# Designing a minibinder against an ASCH domain

The target is an ASCH domain-containing protein from Hyphomicrobiales.

Target sequence: MIYPHLPKLALSIRQPWAWLIVEGYKPIENRDWKPWNPGLKFRGEFAIHCGMQVEESCAISLARGYHPVTNERQVFPVPARYQTGGIVGTGEIVDIVTFHDDDYFVGVYGLVIANAKPVDFIAVKGALGFFDWRKKLEAA

Starting binder: ELSKAEAKAQRKAFAKNHRRSVRRFKKRKKGTPGYPERFRAFHEEKIAQYNAMWEGDNPDDDPDDDDESDSSDDDDQ

Predicted structure:
């Protein structure tokens, strides 16, 4: 098994939102999933994946020192370049809620993330929902 | 068929409008008296409306067509 210490399932999160999660600023990932989506029952460790695109409006807000949801002033130690197209970290889904006090909670469902941390980048394609990322490496 | 496609579009529009409304609510009302309770009431009502839009639907009737981005926090930019 390649990378046997990393979680089996990954979730794709666009940059810079993935960076905010990995660095501990954003403890909630928003999803407007169907009520019966099997991802709503997932709990446990997962790999934080990000796609190839960087959401420019969020990146500009962070670079200019504004919270990307509330527009309150907040300085972020943004990197010179966001990693894209692979696994960038790990975290743990500890709860999935329809209400949370955190400013980053703006969607229908909030995936509550604890223990987020960076890992060495692993280039791999994403998929919808929670996915077995090692299968994407083997198919390549 | 068209009814199912229109219903899916309405649910997506609802979710996007909800995110926009939540951001506006936070920008305008955070810190005011009673904010936490008002936000909870506002959000819980919207979630109940969202879930009601899916009543009668079946996982078997709506296969893996959920290819919408489910990671974006900025759909109103």
């Amino acid at each position: 098994m390649i990378y046997p210490h990393l979680p089996k399932l990954a979730l794709s999160i666009r940059q810079p939102w993935a960076w905010l999660i990995v660095e501990g600023y954003k403890p909630i990932e928003n999803r407007d999933w169907k009520p019966w989506n099997p991802g709503l029952k997932f709990r446990g460790e997962f790999a934080i994946h990000c796609g190839m695109q960087v959401e420019e409006s969020c990146a500009i807000s962070l670079a200019r020192g504004y919270h990307p949801v509330t527009n309150e002033r907040q300085v972020f130690p943004v990197p010179a370049r966001y990693q894209t197209g692979g696994i960038v970290g790990t975290g743990e889904i500890v709860d999935i809620v329809t209400f949370h006090d955190d400013d980053y909670f703006v969607g229908v469902y909030g995936l509550v993330i604890a223990n987020a941390k960076p890992v060495d980048f692993i280039a791999v394609k994403g998929a919808l929902g929670f996915f077995d990322w090692r299968k994407k490496l083997e198919a390549a | 068929e068209l009814s199912k496609a229109e219903a899916k579009a309405q649910r997506k529009a609802f979710a996007k409008n909800h995110r926009r409304s939540v951001r506006r609510f936070k920008k305008r009302k955070k810190g005011t008296p009673g904010y936490p309770e008002r936000f909870r009431a506002f959000h819980e009502e919207k979630i109940a409306q969202y879930n009601a839009m899916w009543e009668g639907d079946n996982p078997d009737d709506d296969p893996d067509d959920d290819d919408e981005s489910d990671s974006s926090d900025d759909d109103d930019q």

All structures and outcomes here are computed rather than measured, and real binding may differ.

## The acidic tail

Problem: The first trial makes Ser71Val in the binder's tail, where the serine grazes target Arg14, Glu29, Asn30 and Arg31. What does this do to the strength of the complex?

Solution: Nothing notable is predicted. Valine brushes only target Arg14, suggesting a peripheral position. The starting design remains the parent, the best design so far.

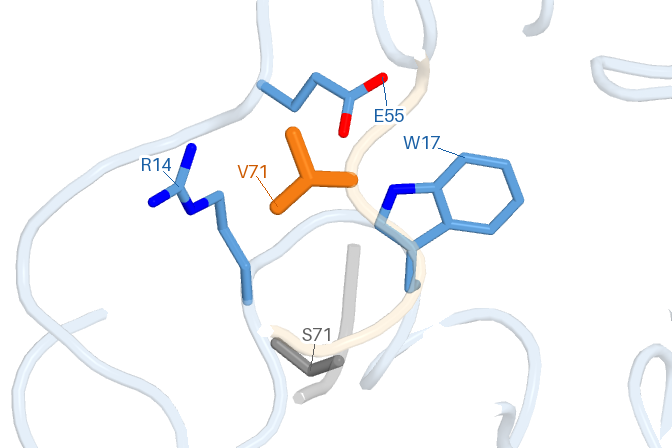
Ser71Val near target Arg14, Trp17 and Glu55, with the parent overlaid on the new pose (old side chain gray, new orange, target blue). Each close-up shows one of several predicted models, with close polar atoms joined by dashes; the text goes by what most predictions agree on, which may be fewer bonds.

## The helices and neighboring loops

Problem: This trial combines Lys26Leu in helix 1 with Phe39Tyr and Tyr50Gly in helix 2. The lysine hydrogen-bonds to the target backbone at Asp102, Asp103 and Phe105, and the phenylalanine rests on target Phe99. Binder Tyr50 meets target Asp32, Trp33 and Val108. Would the variant outcompete the parent?

Solution: No, it is predicted to lose badly. No reliable binding pose emerges. Removing the lysine's hydrogen bonds or the tyrosine's bulk could be responsible, but neither is isolated.

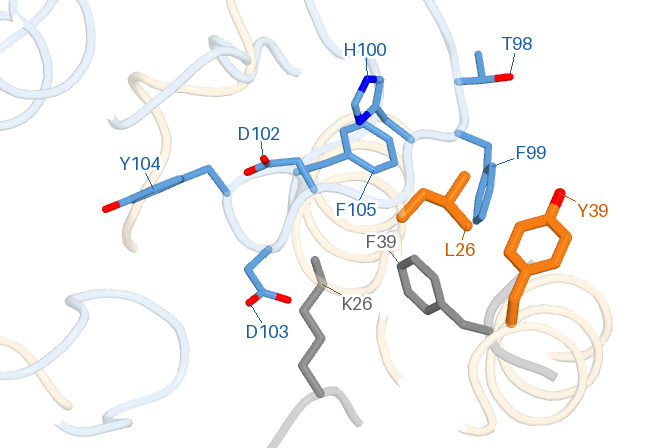
Lys26Leu and Phe39Tyr overlaid on the parent's pose, near target Phe99, Asp102, Asp103 and Phe105.

Problem: Binder Tyr50 hydrogen-bonds to the backbone of target Asp32 and Trp33 and lies against Val108. Suppose Tyr50Phe were present. Would the binder be poorer?

Solution: No, it is modelled as about as good. Phenylalanine gives up the hydrogen bonds but still covers target Val108, so the hydroxyl appears dispensable. The parent stays.

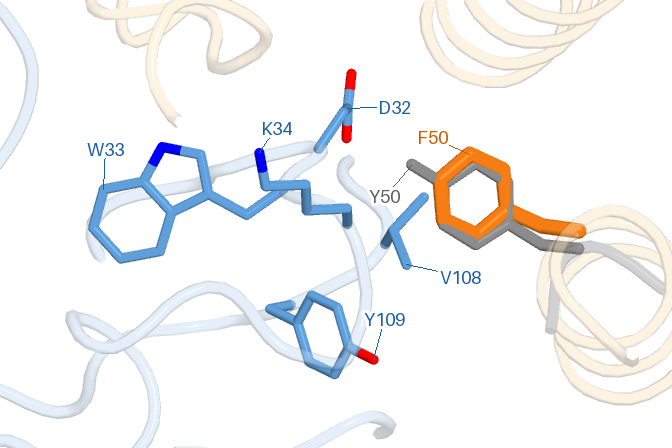
Tyr50Phe beside target Asp32, Trp33 and Val108.

Problem: Next come His18Tyr, Tyr50Leu and Asp57Phe. The histidine in helix 1 skims target Val106 to Val108, the tyrosine covers Val108, and the loop aspartate leans on target Trp36. Would binding be better or worse?

Solution: Neither, it is expected to be similar. Binder Tyr18 settles on target Gly107, while the phenylalanine keeps Trp36 and the leucine keeps Val108. A nonaromatic hydrophobe may suffice at position 50, though the other mutations could mask a cost. None is kept.

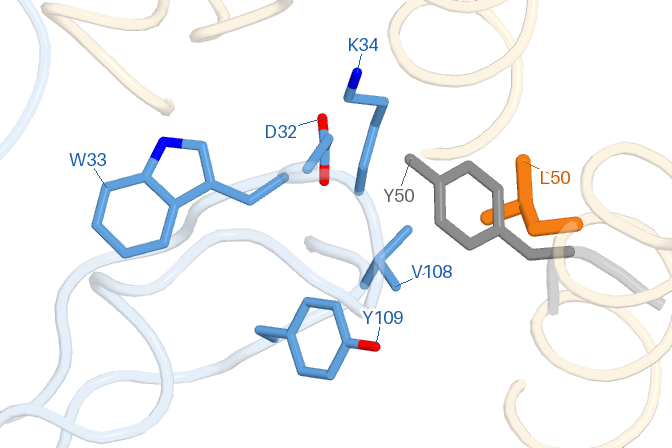
Tyr50Leu beside target Asp32, Trp33 and Val108.

Problem: Consider Val22Phe, Lys26Ala and Asp67Ile. In helix 1, the valine touches target Val106 and the lysine bonds to the target backbone around Asp103. The tail aspartate just reaches target Leu128. What is the net effect on binding?

Solution: A large predicted loss, with no trustworthy pose. As in the earlier collapse, binder Lys26 is gone, which hints that it matters. A bulky phenylalanine might also crowd target Val106.

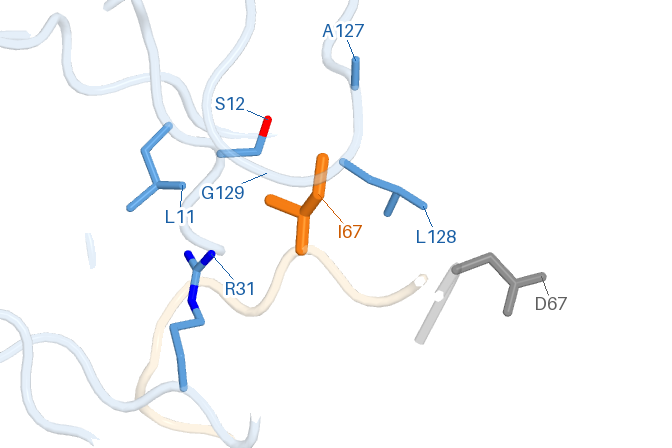
Asp67Ile overlaid on the parent's pose, near target Arg31, Leu128 and Gly129.

## The tail and helix 2

Problem: Binder Ser72 makes only glancing contact with target Arg14 and Glu55. Does Ser72Lys strengthen or weaken the complex?

Solution: Neither, by prediction. Lysine lies along target Trp17, Ser57, Cys58 and Ser61, and its backbone bonds to Glu55, while binder Arg23 loses its bond to target Pro68. Extra contacts from a presumably mobile tail may be worth little. The parent is unchanged.

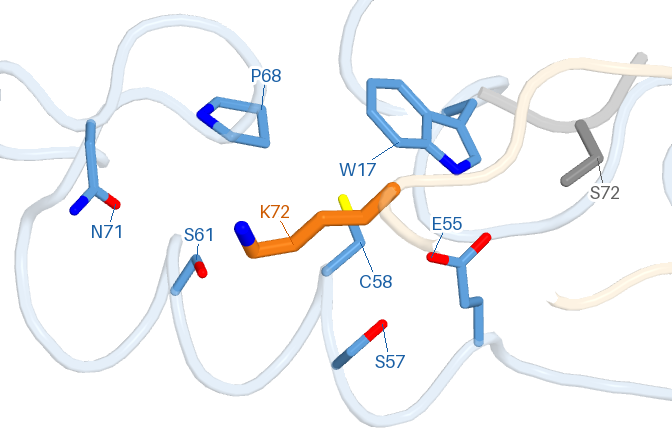
Ser72Lys near target Trp17, Glu55, Ser57 and Cys58, with the parent overlaid on the new pose.

Problem: Tyr50Gln puts an amide where the binder's ring meets target Val108 and its hydroxyl reaches the target backbone. What happens to the strength of the complex?

Solution: It is predicted to weaken, so tyrosine stays. Glutamine hardly reaches target Asp32 or Val108. Since the phenylalanine and leucine variants preserve the Val108 contact and hold level, lost hydrophobic packing is the likely cause.

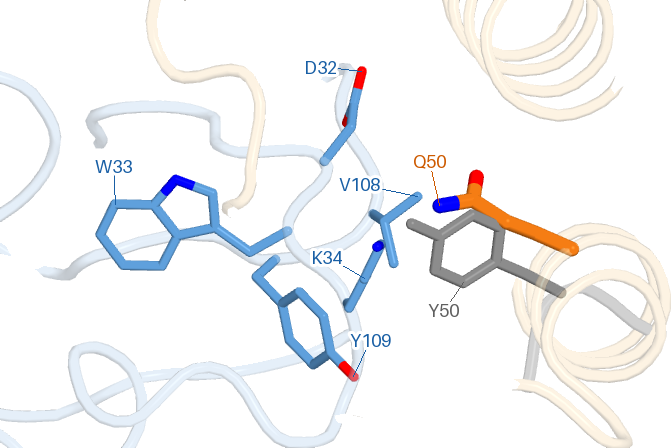
Tyr50Gln beside target Asp32, Trp33 and Val108.

Problem: Asp66Arg reverses a tail charge at the fringe of target Lys34 and Leu128. Would this variant outcompete the parent?

Solution: Plausibly not; the predictions look evenly matched, and the parent stays. Arginine only skims target Leu128. Binder Asp62 loses its salt bridge to target Lys34 as binder Asp65 moves against that lysine, so neighboring acids may substitute for one another.

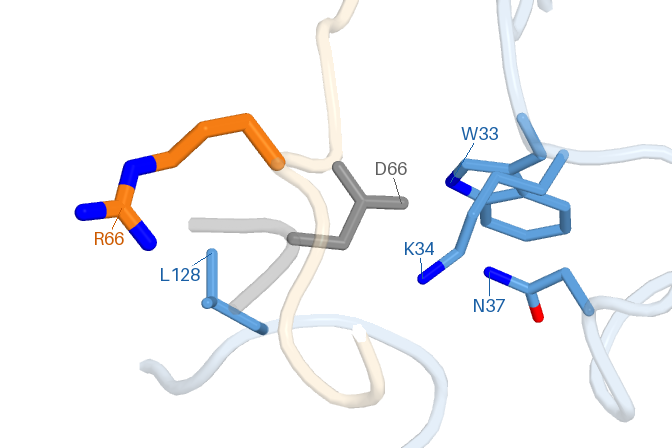
Asp66Arg near target Trp33, Lys34, Asn37 and Leu128.

Problem: Binder His43, in helix 2, hydrogen-bonds to the backbone of target Thr98 and sits against Phe99 and Phe105. Suppose His43Gln were present. Would the binder be poorer?

Solution: No, it is predicted to be better, and it becomes the parent. Glutamine keeps target Thr98 and Phe105 and adds a hydrogen bond to the Gly107 backbone. Its flexible amide, both donor and acceptor, probably bridges these backbone sites more easily than a rigid ring.

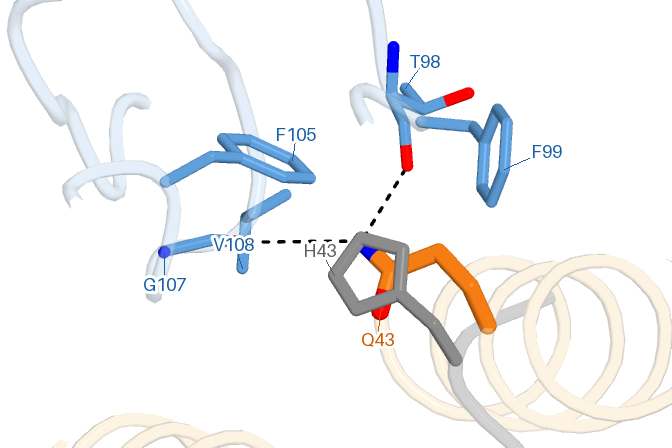
His43Gln among target Thr98, Phe99, Phe105 and Gly107.

## The outer tail

Problem: In the new parent, binder Ser71 rests on target Trp17. Would binding be better or worse after Ser71Glu?

Solution: Neither, it is computed to be similar. Glutamate finds no lasting partner. Together with the valine result, this suggests that position 71 contributes little, and serine stays.

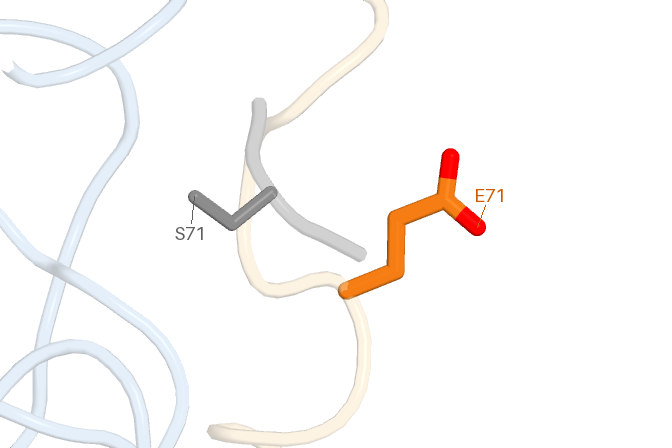
Ser71Glu, with the parent overlaid on the new pose and no target residue near enough to draw.

Problem: The binder's terminal Gln77 touches target Ser57. What is the net effect of Gln77His on binding?

Solution: No net effect is predicted, and glutamine stays. Histidine makes no persistent contact, while binder Asp67 gains hydrogen bonds to target Trp33 and the Gly129 backbone. The tail again seems to trade contacts at little cost.

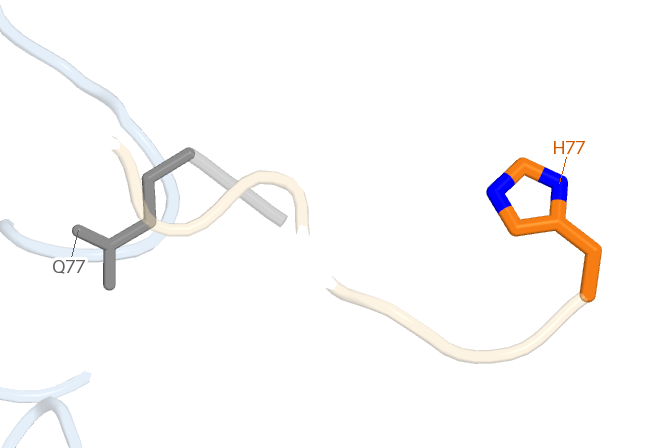
Gln77His, with the parent overlaid on the new pose and no target residue within drawing range.

## The helical face

Problem: Binder Val22 presses against target Val106 from helix 1. Does Val22Ala strengthen or weaken the complex?

Solution: It strengthens the modelled complex and is carried forward. Alanine still touches target Val106, which binder Arg23 now reaches too, and binder Lys26 and Lys27 gain contact with target Val69. The smaller side chain probably lets the helix sit closer, consistent with the poor showing of the variant containing Val22Phe.

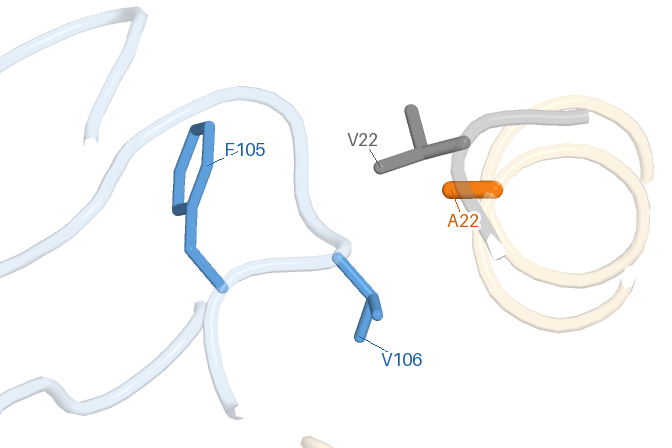
Val22Ala beside target Phe105 and Val106.

Problem: This trial joins Lys27Arg, Pro36Leu and Asp57Val. The lysine in helix 1 lies on target Val69 and Thr70, the proline in helix 2 has no regular partner, and the loop aspartate touches target Trp36. What do they do to the strength of the complex?

Solution: They are predicted to strengthen it, and all enter the parent. Arginine hydrogen-bonds to the backbone of target Val69 and contacts Thr70 and Asn71. Leucine reaches target Asp101, and valine offers target Trp36 a nonpolar surface. Any of these could help, so the credit cannot be assigned.

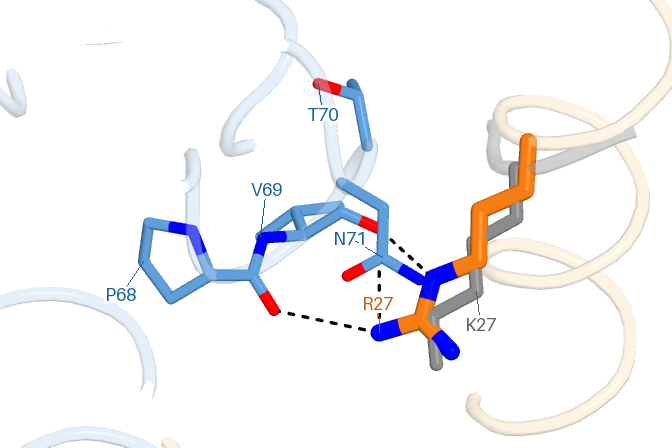
Lys27Arg beside target Pro68, Val69, Thr70 and Asn71.

## The inner tail and the start of helix 2

Problem: Take Pro59Asn, Asp62Ile and Asp70Glu. The proline touches target Trp36, and binder Asp62 pairs with target Lys34. Binder Asp70 pairs with target Lys26 and also contacts Trp17, Glu29 and Asn30. Would this variant outcompete the parent?

Solution: Plausibly not; they are modelled as evenly matched, so the parent stays. Asparagine keeps target Trp36, and glutamate keeps the salt bridge to target Lys26. Isoleucine forfeits the bridge to target Lys34, which may be too exposed to water to matter much.

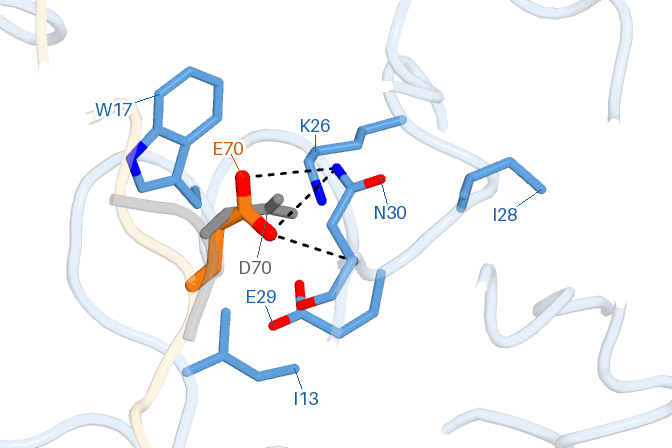
Asp70Glu near target Trp17, Lys26, Glu29 and Asn30.

Problem: Binder Ser69 touches target Ile13 and hydrogen-bonds to the Arg14 backbone. Suppose Ser69Glu were present. Would the binder be poorer?

Solution: No, it is expected to be about as good. The pose shifts, leaving glutamate in faint contact with target Asp32 and Trp33. The serine's interactions therefore seem optional, though the parent keeps them.

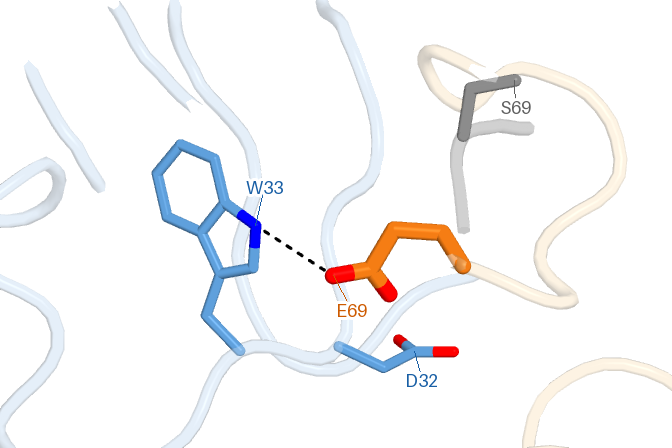
Ser69Glu near target Asp32 and Trp33, with the parent overlaid on the new pose.

Problem: Binder Leu36 leans on target Asp101. Would binding be better or worse after Leu36Asn?

Solution: Neither, by prediction, and leucine stays. Asparagine has no stable target contact, so leucine's packing probably does not explain the earlier joint gain. A benefit from removing the proline remains possible.

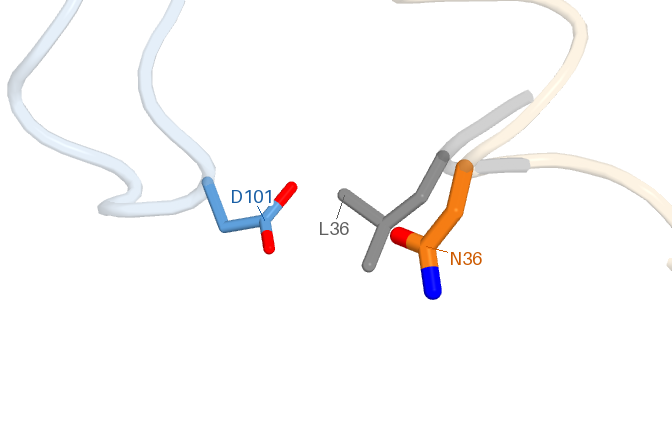
Leu36Asn beside target Asp101.

## The whole interface

The best design carries Val22Ala, Lys27Arg, Pro36Leu, His43Gln and Asp57Val. It is predicted to bind far better than the start, with a confidently modelled interface.

Final binder: ELSKAEAKAQRKAFAKNHRRSARRFKRRKKGTPGYLERFRAFQEEKIAQYNAMWEGVNPDDDPDDDDESDSSDDDDQ

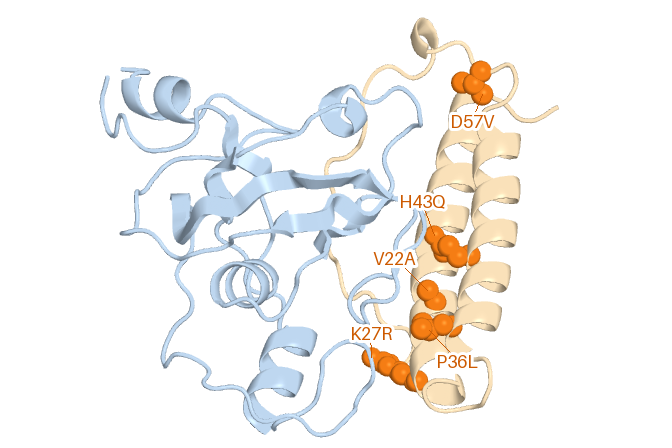
The final complex, with the target pale blue, the binder pale orange and side chains that differ from the start as orange spheres.

The predictions favor two helices fitted closely around target Thr98 to Val108. On the binder, they prefer a small residue at 22 against target Val106, a glutamine at 43 bridging the backbone of target Thr98 and Gly107, and a sizeable hydrophobe at 50 over target Val108. Lysine at binder position 26, bonding to the target backbone, also looks important, and arginine at 27 and valine at 57 may help, though this evidence comes only from combined mutations.

They argue against glutamine at binder position 50 and, less certainly, against glycine there, bulk at 22 or a nonpolar replacement at 26. The tail tolerates varied side chains, but adding contacts there brings no predicted gain in binding.